Target, the cobalamin biosynthesis protein CbiX from Gammaproteobacteria (possibly a single domain of it): MKQLLIVAHGSRRAASNDEVRVLAEKVAQHLQLPAEQVQVAFLELALPSIETALDECFNNGIHEVSVLPYFLSSGTHVVNDVPREIAAAQEKWPDKVITMLPHIGAADTMVSLISSTYR

Starting binder, a nanobody (VHH): ELQLVESGGGLVQAGGSLTVSCAASGRTSRIIEMGWSRQAPGKERELVAVINNDGRTKYADTVKGRFTISRDNAKNTLYLQMNSLKPEDTAMYYCAAVLREPRSIVYWGQGTQVTVSG

Co-folded model of the target and the binder:
């Protein structure tokens, strides 16, 4: 069983954090997956934390998690902070598979997405 | 359903201490993480302290060393001990809890007012 974990920075503005949660719901619906297979966690400022989200996943029989950093660019959070959280979780769960995906801003489809707004 | 009820707010002088509490009832066995947020007038909410089921804590830099979050699982009660209070700590303090079923859902309490004078 595999899970996608969308990781955002978190915001003091609650509506911003809710937008990420709604996106995860839409992604699950689009993929025709149960809602629990697309989850959200936050690096700071919002709940749940990355640690708690990964712990919960592995305590509930999931073996593999793909982590998608929901960042437009590869700043400090993408380069240092998210990988550090993943490494700590991997140490805690040595038999589980945690894969860090490229951050969303690096997706090939971003070119076509941005281009579509020109029209 | 989960219900969160804060209490213990009040008026305190700068440099003083205060503890706020949050009683959780209902589906408390499915809580995976809890925290305290605060909202000062005209400001956005700020998550100030978090505690997970393992007892691990995280704090916002603005309160680190002064505030302590703790949880009594037997009483389903979350605490925030606030020491060395400053006027800028004046805010409505909200309890938050995350339940996972089937997605993570965040529940909020109604808040308790903390006012720091001086």
């Amino acid at each position: 069983m595999k899970q996608l974990l969308i990781v955002a920075h978190g915001s003091r503005r609650a509506a911003s954090n809710d937008e990420v949660r709604v996106l995860a719901e839409k992604v699950a619906q689009h993929l025709q997956l149960p809602a629990e297979q697309v989850q959200v966690a936050f690096l700071e400022l919002a709940l749940p934390s990355i640690e708690t989200a990964l712990d919960e996943c592995f305590n509930n029989g999931i073996h593999e998690v793909s982590v998608l950093p929901y960042f437009l660019s590869s700043g400090t959070h993408v380069v240092n902070d998210v990988p550090r959280e993943i490494a700590a979780a991997q140490e805690k769960w040595p038999d589980k598979v945690i894969t860090m995906l490229p951050h969303i801003g690096a997706a090939d489809t971003m070119v076509s997405l941005i281009s579509s707004t020109y029209r | 359903e989960l219900q969160l009820v804060e209490s213990g707010g009040g008026l305190v002088q700068a440099g003083g201490s205060l503890t706020v509490s949050c009683a959780a009832s209902g589906r408390t066995s499915r809580i995976i993480e809890m925290g305290w947020s605060r909202q000062a007038p005209g400001k956005e909410r700020e998550l100030v302290a978090v505690i997970n089921n393992d007892g691990r804590t995280k704090y916002a830099d603005t309160v680190k060393g002064r505030f302590t979050i703790s949880r009594d699982n037997a009483k389903n009660t979350l605490y925030l001990q606030m020491n060395s209070l400053k006027p800028e700590d004046t805010a409505m303090y909200y309890c938050a809890a995350v339940l996972r079923e089937p997605r993570s859902i965040v529940y909020w309490g109604q808040g308790t007012q903390v006012t720091v004078s001086g």

The site centres on the target loop from Leu45 to Ser49 and the following helix, which carries the acidic Glu51, Asp55 and Glu56. Target Ala35, Glu36 and Gln39 form one flank, facing CDR3, while target Glu85 and Lys92 form another, facing CDR2. CDR1 meets the loop and helix, and the framework adds contacts with the loop and target Arg12.

Residues are numbered sequentially along each chain, without an antibody numbering scheme. Every mutation is in the binder and is made on the reference, the best design up to that point. All structures and binding effects described here are computed predictions, not experimental results.

## Trial 1

Ile32Thr+Val98Ile is predicted to bind much more weakly than the starting design. In the reference, Ile32 of CDR1 rests against target Thr52 and Glu56, and Val98 of CDR3 against target Leu47 and Pro48. The mutant cannot be placed reliably on the target, so its contacts are unknown. Threonine may offer too little nonpolar surface, or isoleucine may crowd the loop.

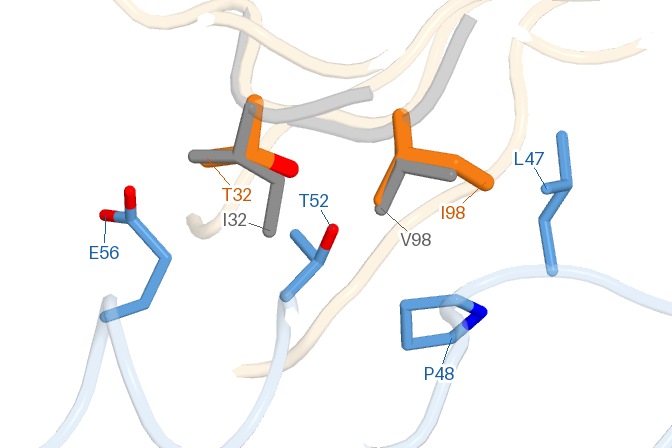
Val98Ile and Ile32Thr beside target Leu47, Pro48, Thr52 and Glu56, with old side chains gray, new ones orange and target residues blue. Dashes in these pictures mark polar contacts in a single prediction; a bond that most other predictions lack is treated as absent in the text.

## Trial 2

With Glu33Ser+Arg56Tyr, the modelled interaction gets much weaker. Glu33 in CDR1 hydrogen-bonds to target Ser49 and Thr52, including the Ser49 backbone, while Arg56 in CDR2 forms a salt bridge with target Glu51. No dependable structure emerges for the mutant. Serine is probably too short to reach the same partners and tyrosine lacks the positive charge, so either could be responsible.

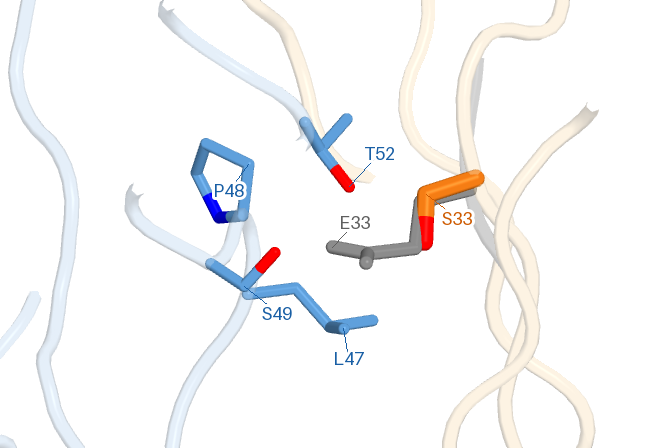
Glu33Ser with target Leu47, Pro48, Ser49 and Thr52.

## Trial 3

Asn52Asp+Arg103Gly+Ser104Thr makes predicted binding much weaker and leaves the binding geometry uncertain. In the reference, CDR2's Asn52 only grazes target Glu51 and Thr52. In CDR3, Arg103 lies against target Glu25 and Ala35, and Ser104 touches target Pro48 and makes a backbone hydrogen bond to target Gln39. An aspartate near the acidic helix could be repelled, and glycine could loosen CDR3, but neither effect is isolated.

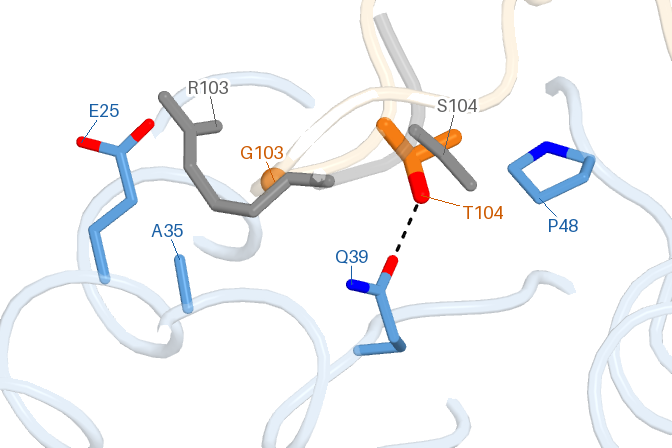
Arg103Gly and Ser104Thr with target Glu25, Ala35, Gln39 and Pro48.

## Trial 4

For Ile32Tyr+Asp54Arg+Arg103Met, predicted binding is far weaker. Asp54 in CDR2 sits near the like charges of target Glu51 and Asp55, but also pairs with target Lys92. Arginine might relieve that repulsion while sacrificing the salt bridge, and tyrosine adds bulk where Ile32 meets the helix. Methionine removes a charge near target Glu25. Without a credible model of the complex, the cause remains open.

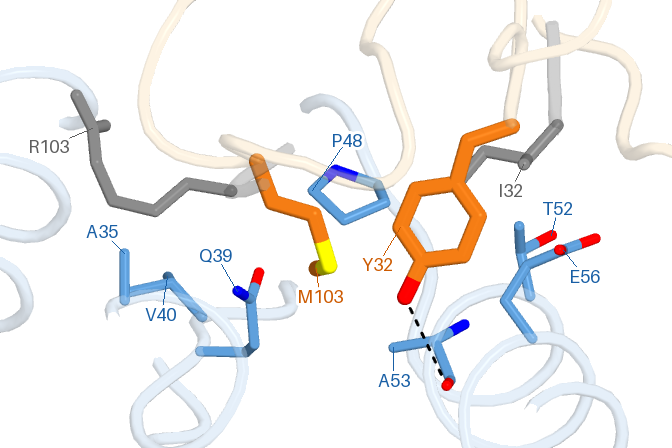
Arg103Met and Ile32Tyr with target residues including Ala35, Gln39, Thr52 and Glu56.

## Trial 5

Ile32Gln+Asn52Arg+Arg103Leu is also predicted to bind much more weakly, with no settled position on the target. Glutamine puts a polar group where Ile32 meets target Thr52 and Glu56, arginine lengthens a residue at the helix edge, and leucine shortens the side chain facing target Glu25 and Ala35. The result is consistent with a preference for binder Ile32, although its replacements all come with other mutations.

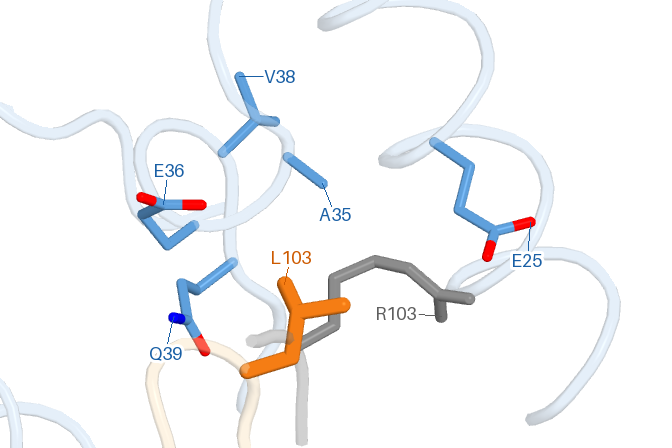
Arg103Leu with target Glu25, Ala35, Glu36, Val38 and Gln39.

## Trial 6

Ser104Trp is predicted to bind much more tightly. Serine offers only a contact with target Pro48 and a backbone hydrogen bond to target Gln39. Tryptophan keeps both and spreads across target Leu5, Gln39, Ala53, Glu56 and Cys57. Its broad ring appears to fill a partly hydrophobic hollow between strands and helix. Binder Pro102 loses its backbone hydrogen bond to target Gln39, while framework Glu46 gains contact with target Arg12. This design becomes the reference.

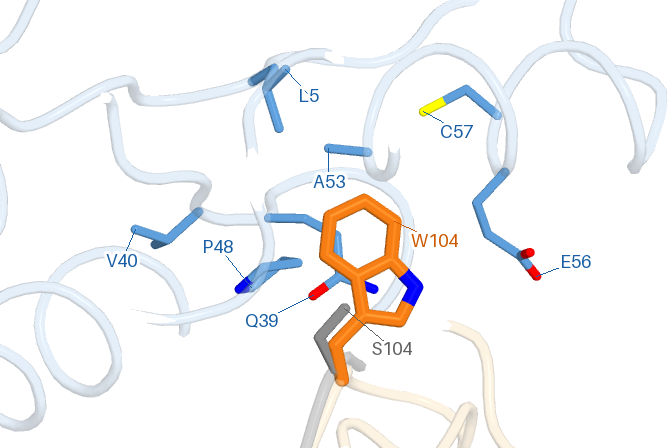
Ser104Trp with target Leu5, Gln39, Val40, Pro48, Ala53, Glu56 and Cys57.

## Trial 7

With Trp104Thr, the modelled interaction gets far weaker. Threonine hydrogen-bonds to target Gln39 and touches Pro48, but no longer reaches target Leu5, Ala53, Glu56 or Cys57. Binder Pro102 regains its bond to Gln39, while binder Arg103 loses a contact with target Ala24 and a bond to the Ala35 backbone. Polar contacts at the rim apparently cannot substitute for filling the hollow, and Trp104 stays.

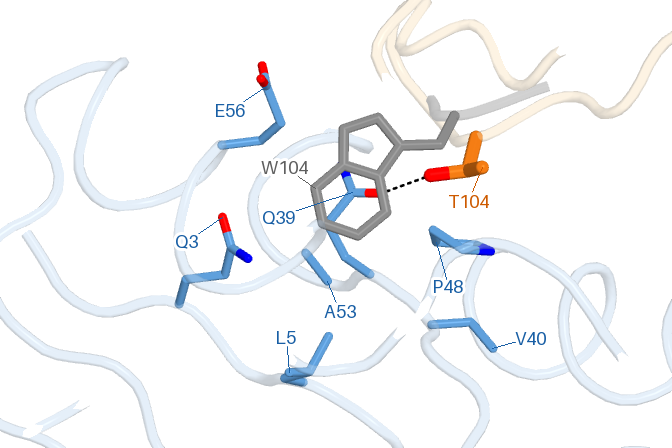
Trp104Thr with target residues including Leu5, Gln39, Pro48 and Ala53.

## Trial 8

Pro102Ser+Arg103Lys+Val106Ile, all in CDR3, leaves predicted binding about the same. Serine loses proline's backbone hydrogen bond with target Glu36. Lysine retains the salt bridge that Arg103 makes with target Glu25 in this reference, but drops its hydrogen bonds to target Ala35, Val38 and Gln39. Isoleucine touches target Leu47 as valine does, and binder Arg100 gains contact with target Asn60. The lost bonds seem to contribute little overall, unless compensated. The reference is unchanged.

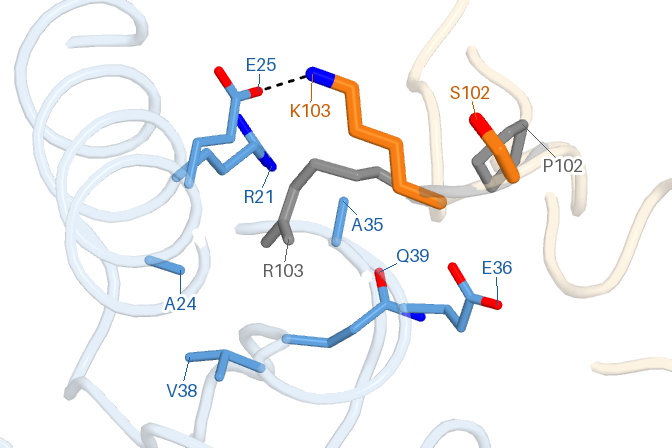
Arg103Lys and Pro102Ser with target residues including Glu25, Ala35, Glu36 and Gln39.

## Trial 9

Arg100Asn+Arg103Ile gives stronger predicted binding. At CDR3 position 100, a salt bridge with target Glu56 becomes a hydrogen bond. Ile103 gives up arginine's polar network and keeps only the contact with target Ala35, while binder Pro102 settles against target Glu36 and recovers its backbone bond to Gln39. Shorter, less flexible side chains may let the loop seat more easily, although the contacts alone do not explain the gain. Both mutations enter the reference.

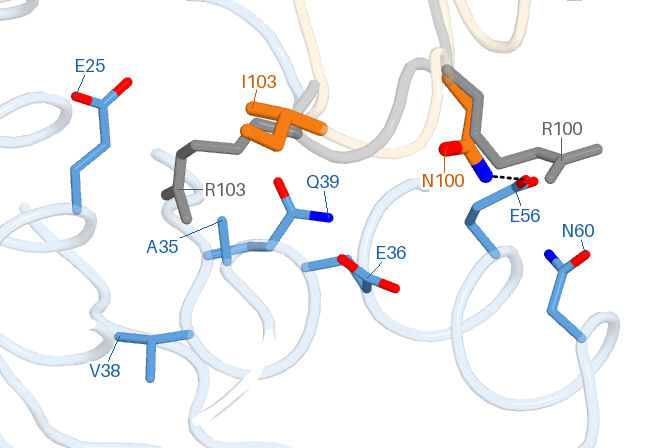
Arg103Ile and Arg100Asn with target residues including Glu25, Ala35, Gln39 and Glu56.

## Trial 10

Asn100Tyr+Trp104Ala is predicted to bind far more weakly. Tyrosine lies against target Gln39 and Glu56 but lacks asparagine's hydrogen bond. Alanine retains only target Pro48 among tryptophan's partners, and a new contact between binder Ile103 and target Glu25 does not make up the difference. Given the effect of Trp104Thr alone, the emptied hollow is the likelier cause.

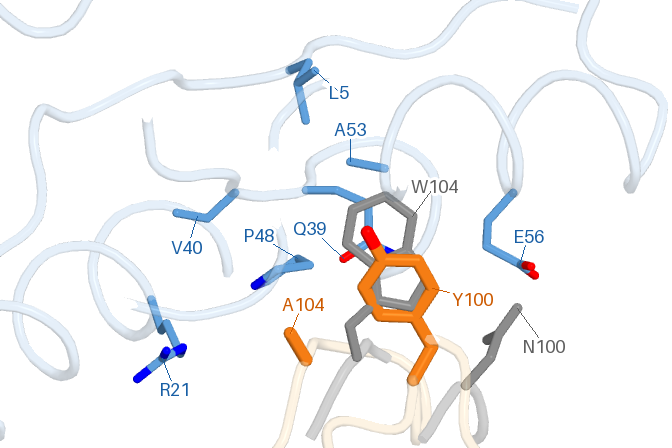
Trp104Ala and Asn100Tyr with target residues including Leu5, Gln39, Pro48 and Glu56.

## Trial 11

After Glu33Trp+Asn52Arg, the modelled interaction is much weaker, and the binder has no reliable placement. Tryptophan cannot reproduce the way the Glu33 carboxylate accepts hydrogen bonds from target Ser49 and Thr52, and it may be too large there. Arginine could complement target Glu51 and Asp55, which Asn52 merely brushes, but its length might also cause crowding.

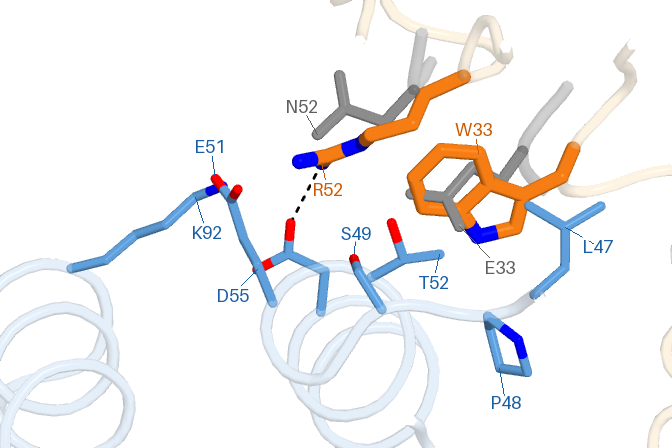
Glu33Trp and Asn52Arg with target residues including Ser49, Glu51, Thr52 and Asp55.

## Trial 12

Ile103Tyr makes predicted binding weaker. Both side chains contact target Ala35, so the larger ring finds no new partner. Binder Trp104 gains contact with target Val40, but binder Asn100 loses its packing against target Glu56, and binder Pro102 its backbone bond to target Gln39. Accommodating tyrosine may shift the surrounding loop unfavorably. Ile103 is retained.

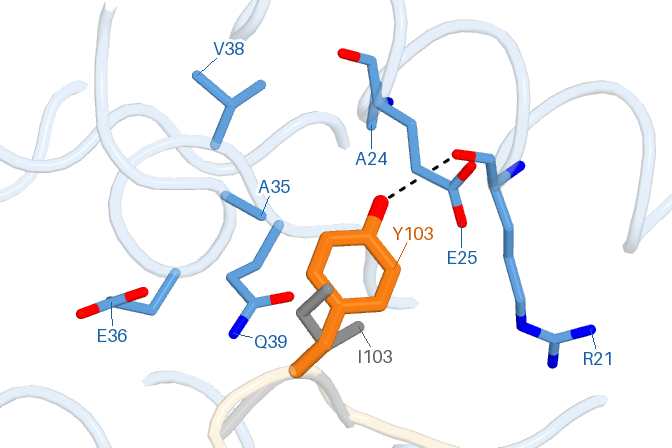
Ile103Tyr with target residues including Glu25, Ala35, Glu36 and Gln39.

## Trial 13

With Trp104Tyr, predicted binding is essentially unchanged. Tyrosine preserves the backbone bond to target Gln39 and the contacts with Gln39, Pro48, Ala53 and Glu56. It misses target Leu5 and Cys57 but adds a hydrogen bond to the Ala53 backbone. A second aromatic residue thus seems to suit the hollow, perhaps trading some buried surface for a polar bond. The reference keeps tryptophan.

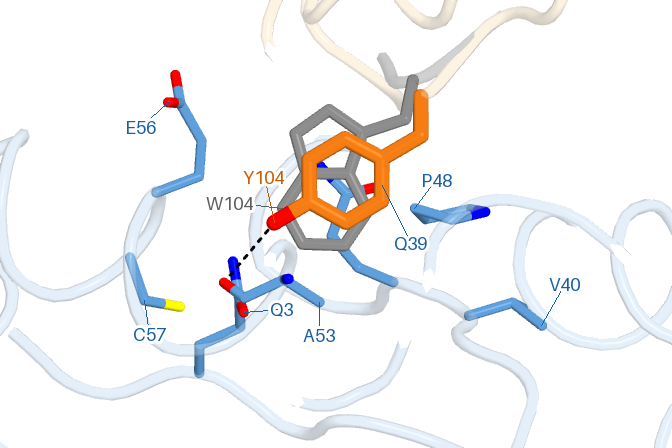
Trp104Tyr with target residues including Gln39, Pro48, Ala53 and Glu56.

## Trial 14

Arg56Asn+Ala96Phe+Val106Tyr is predicted to bind much more weakly, and its contacts cannot be assigned. In the reference, Ala96 and Val106 of CDR3 lie just within reach of target Leu47, which binder Leu47, Val50 and Val98 already surround. Adding aromatic rings could overfill that space. Asparagine also removes the charge that binder Arg56 presents to target Glu51.

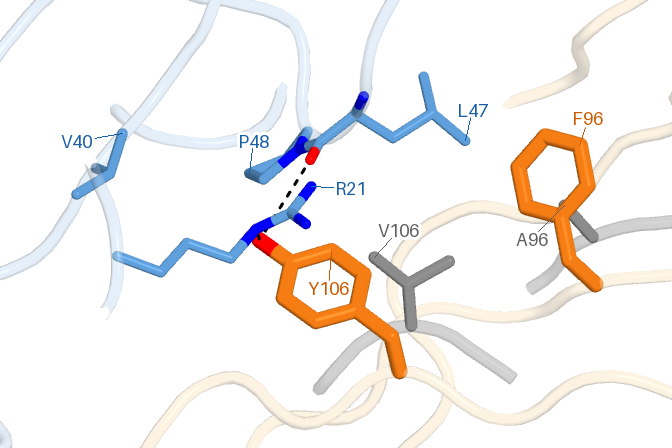
Val106Tyr and Ala96Phe with target Arg21, Val40, Leu47 and Pro48.

## Trial 15

Asn52Lys+Trp104Lys leaves the modelled interaction far weaker, with no trustworthy arrangement of the complex. Losing the ring that covers target Leu5, Pro48 and Ala53 is a plausible cause, since lysine is narrow and its charge is costly to bury. The second lysine replaces a marginal contact with the acidic helix, and its share is unknown.

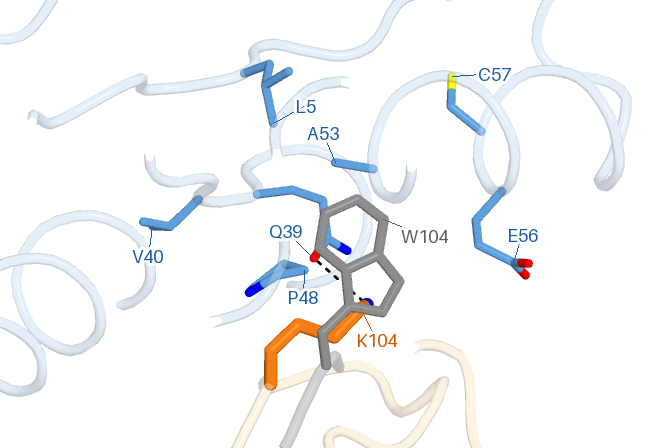
Trp104Lys with target residues including Leu5, Gln39, Pro48, Ala53 and Cys57.

## Trial 16

With Val50Trp+Arg56Ser+Lys58Arg, all in CDR2, the modelled interaction gets stronger. Trp50 contacts target Leu47 as valine does, possibly covering more of it. Ser56 replaces the salt bridge to target Glu51 with a hydrogen bond and removes a positive charge near target Lys92. Arg58 keeps lysine's salt bridge to target Glu85 and adds one to Glu51. This arrangement may preserve charge pairing with less repulsion, though no single mutation can be credited. All three are carried forward.

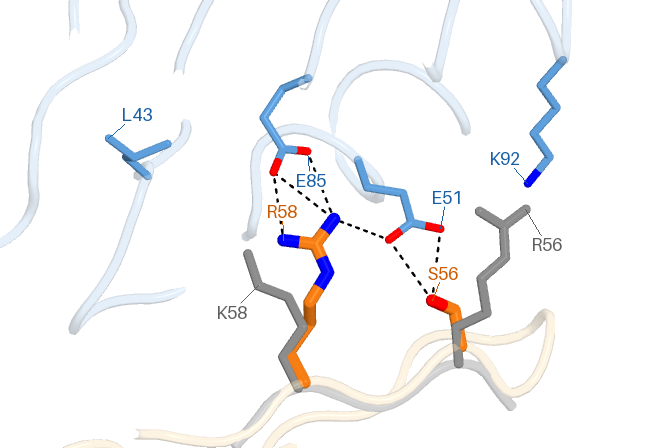
Lys58Arg and Arg56Ser with target Leu43, Glu51, Glu85 and Lys92.

## Trial 17

Pro102Met has no appreciable effect on predicted binding. Proline rests on target Glu36 and makes a backbone hydrogen bond to target Gln39, whereas methionine only skims both. Together with the serine in trial 8, this suggests a tolerant position at the edge of the interface. The reference retains proline.

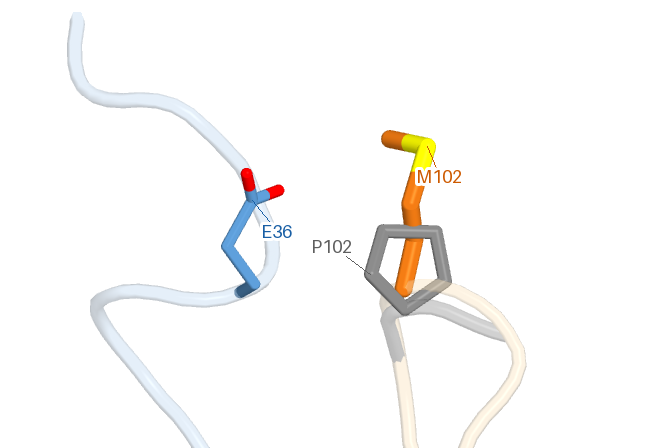
Pro102Met with target Glu36.

## Final design and target preferences

The best design is that of trial 16, which carries Val50Trp+Arg56Ser+Lys58Arg+Arg100Asn+Arg103Ile+Ser104Trp and is predicted to bind much more tightly than the starting nanobody.

Final sequence: ELQLVESGGGLVQAGGSLTVSCAASGRTSRIIEMGWSRQAPGKERELVAWINNDGSTRYADTVKGRFTISRDNAKNTLYLQMNSLKPEDTAMYYCAAVLNEPIWIVYWGQGTQVTVSG

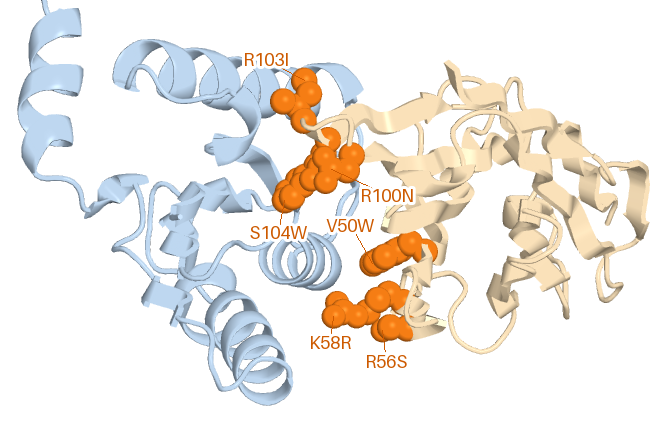
The whole final complex, with the target pale blue, the binder pale orange and side chains that differ from the start as orange spheres.

The predictions most clearly favor a large aromatic residue, tryptophan or tyrosine, at binder position 104, among target Gln39, Pro48, Ala53 and Glu56. Nearby, they favor Asn100 and Ile103 as a pair over two arginines, and isoleucine over tyrosine at 103, while position 102 accepts variation. In CDR2 they favor the combination of Trp50 on target Leu47, a small polar Ser56 at target Glu51, and Arg58 bridging target Glu51 and Glu85.

Every well-performing design also retains binder Glu33, which accepts hydrogen bonds from target Ser49 and Thr52, and the nonpolar binder residues Ile32, Leu47 and Val98 against the central loop and helix. Their individual importance is less certain, because none is mutated alone.

The predictions argue against small side chains at binder position 104. More tentatively, since the evidence comes from combined mutations, they disfavor lysine there, a charged residue at 52, replacement of Ile32 or Glu33, and aromatic bulk at 96 and 106.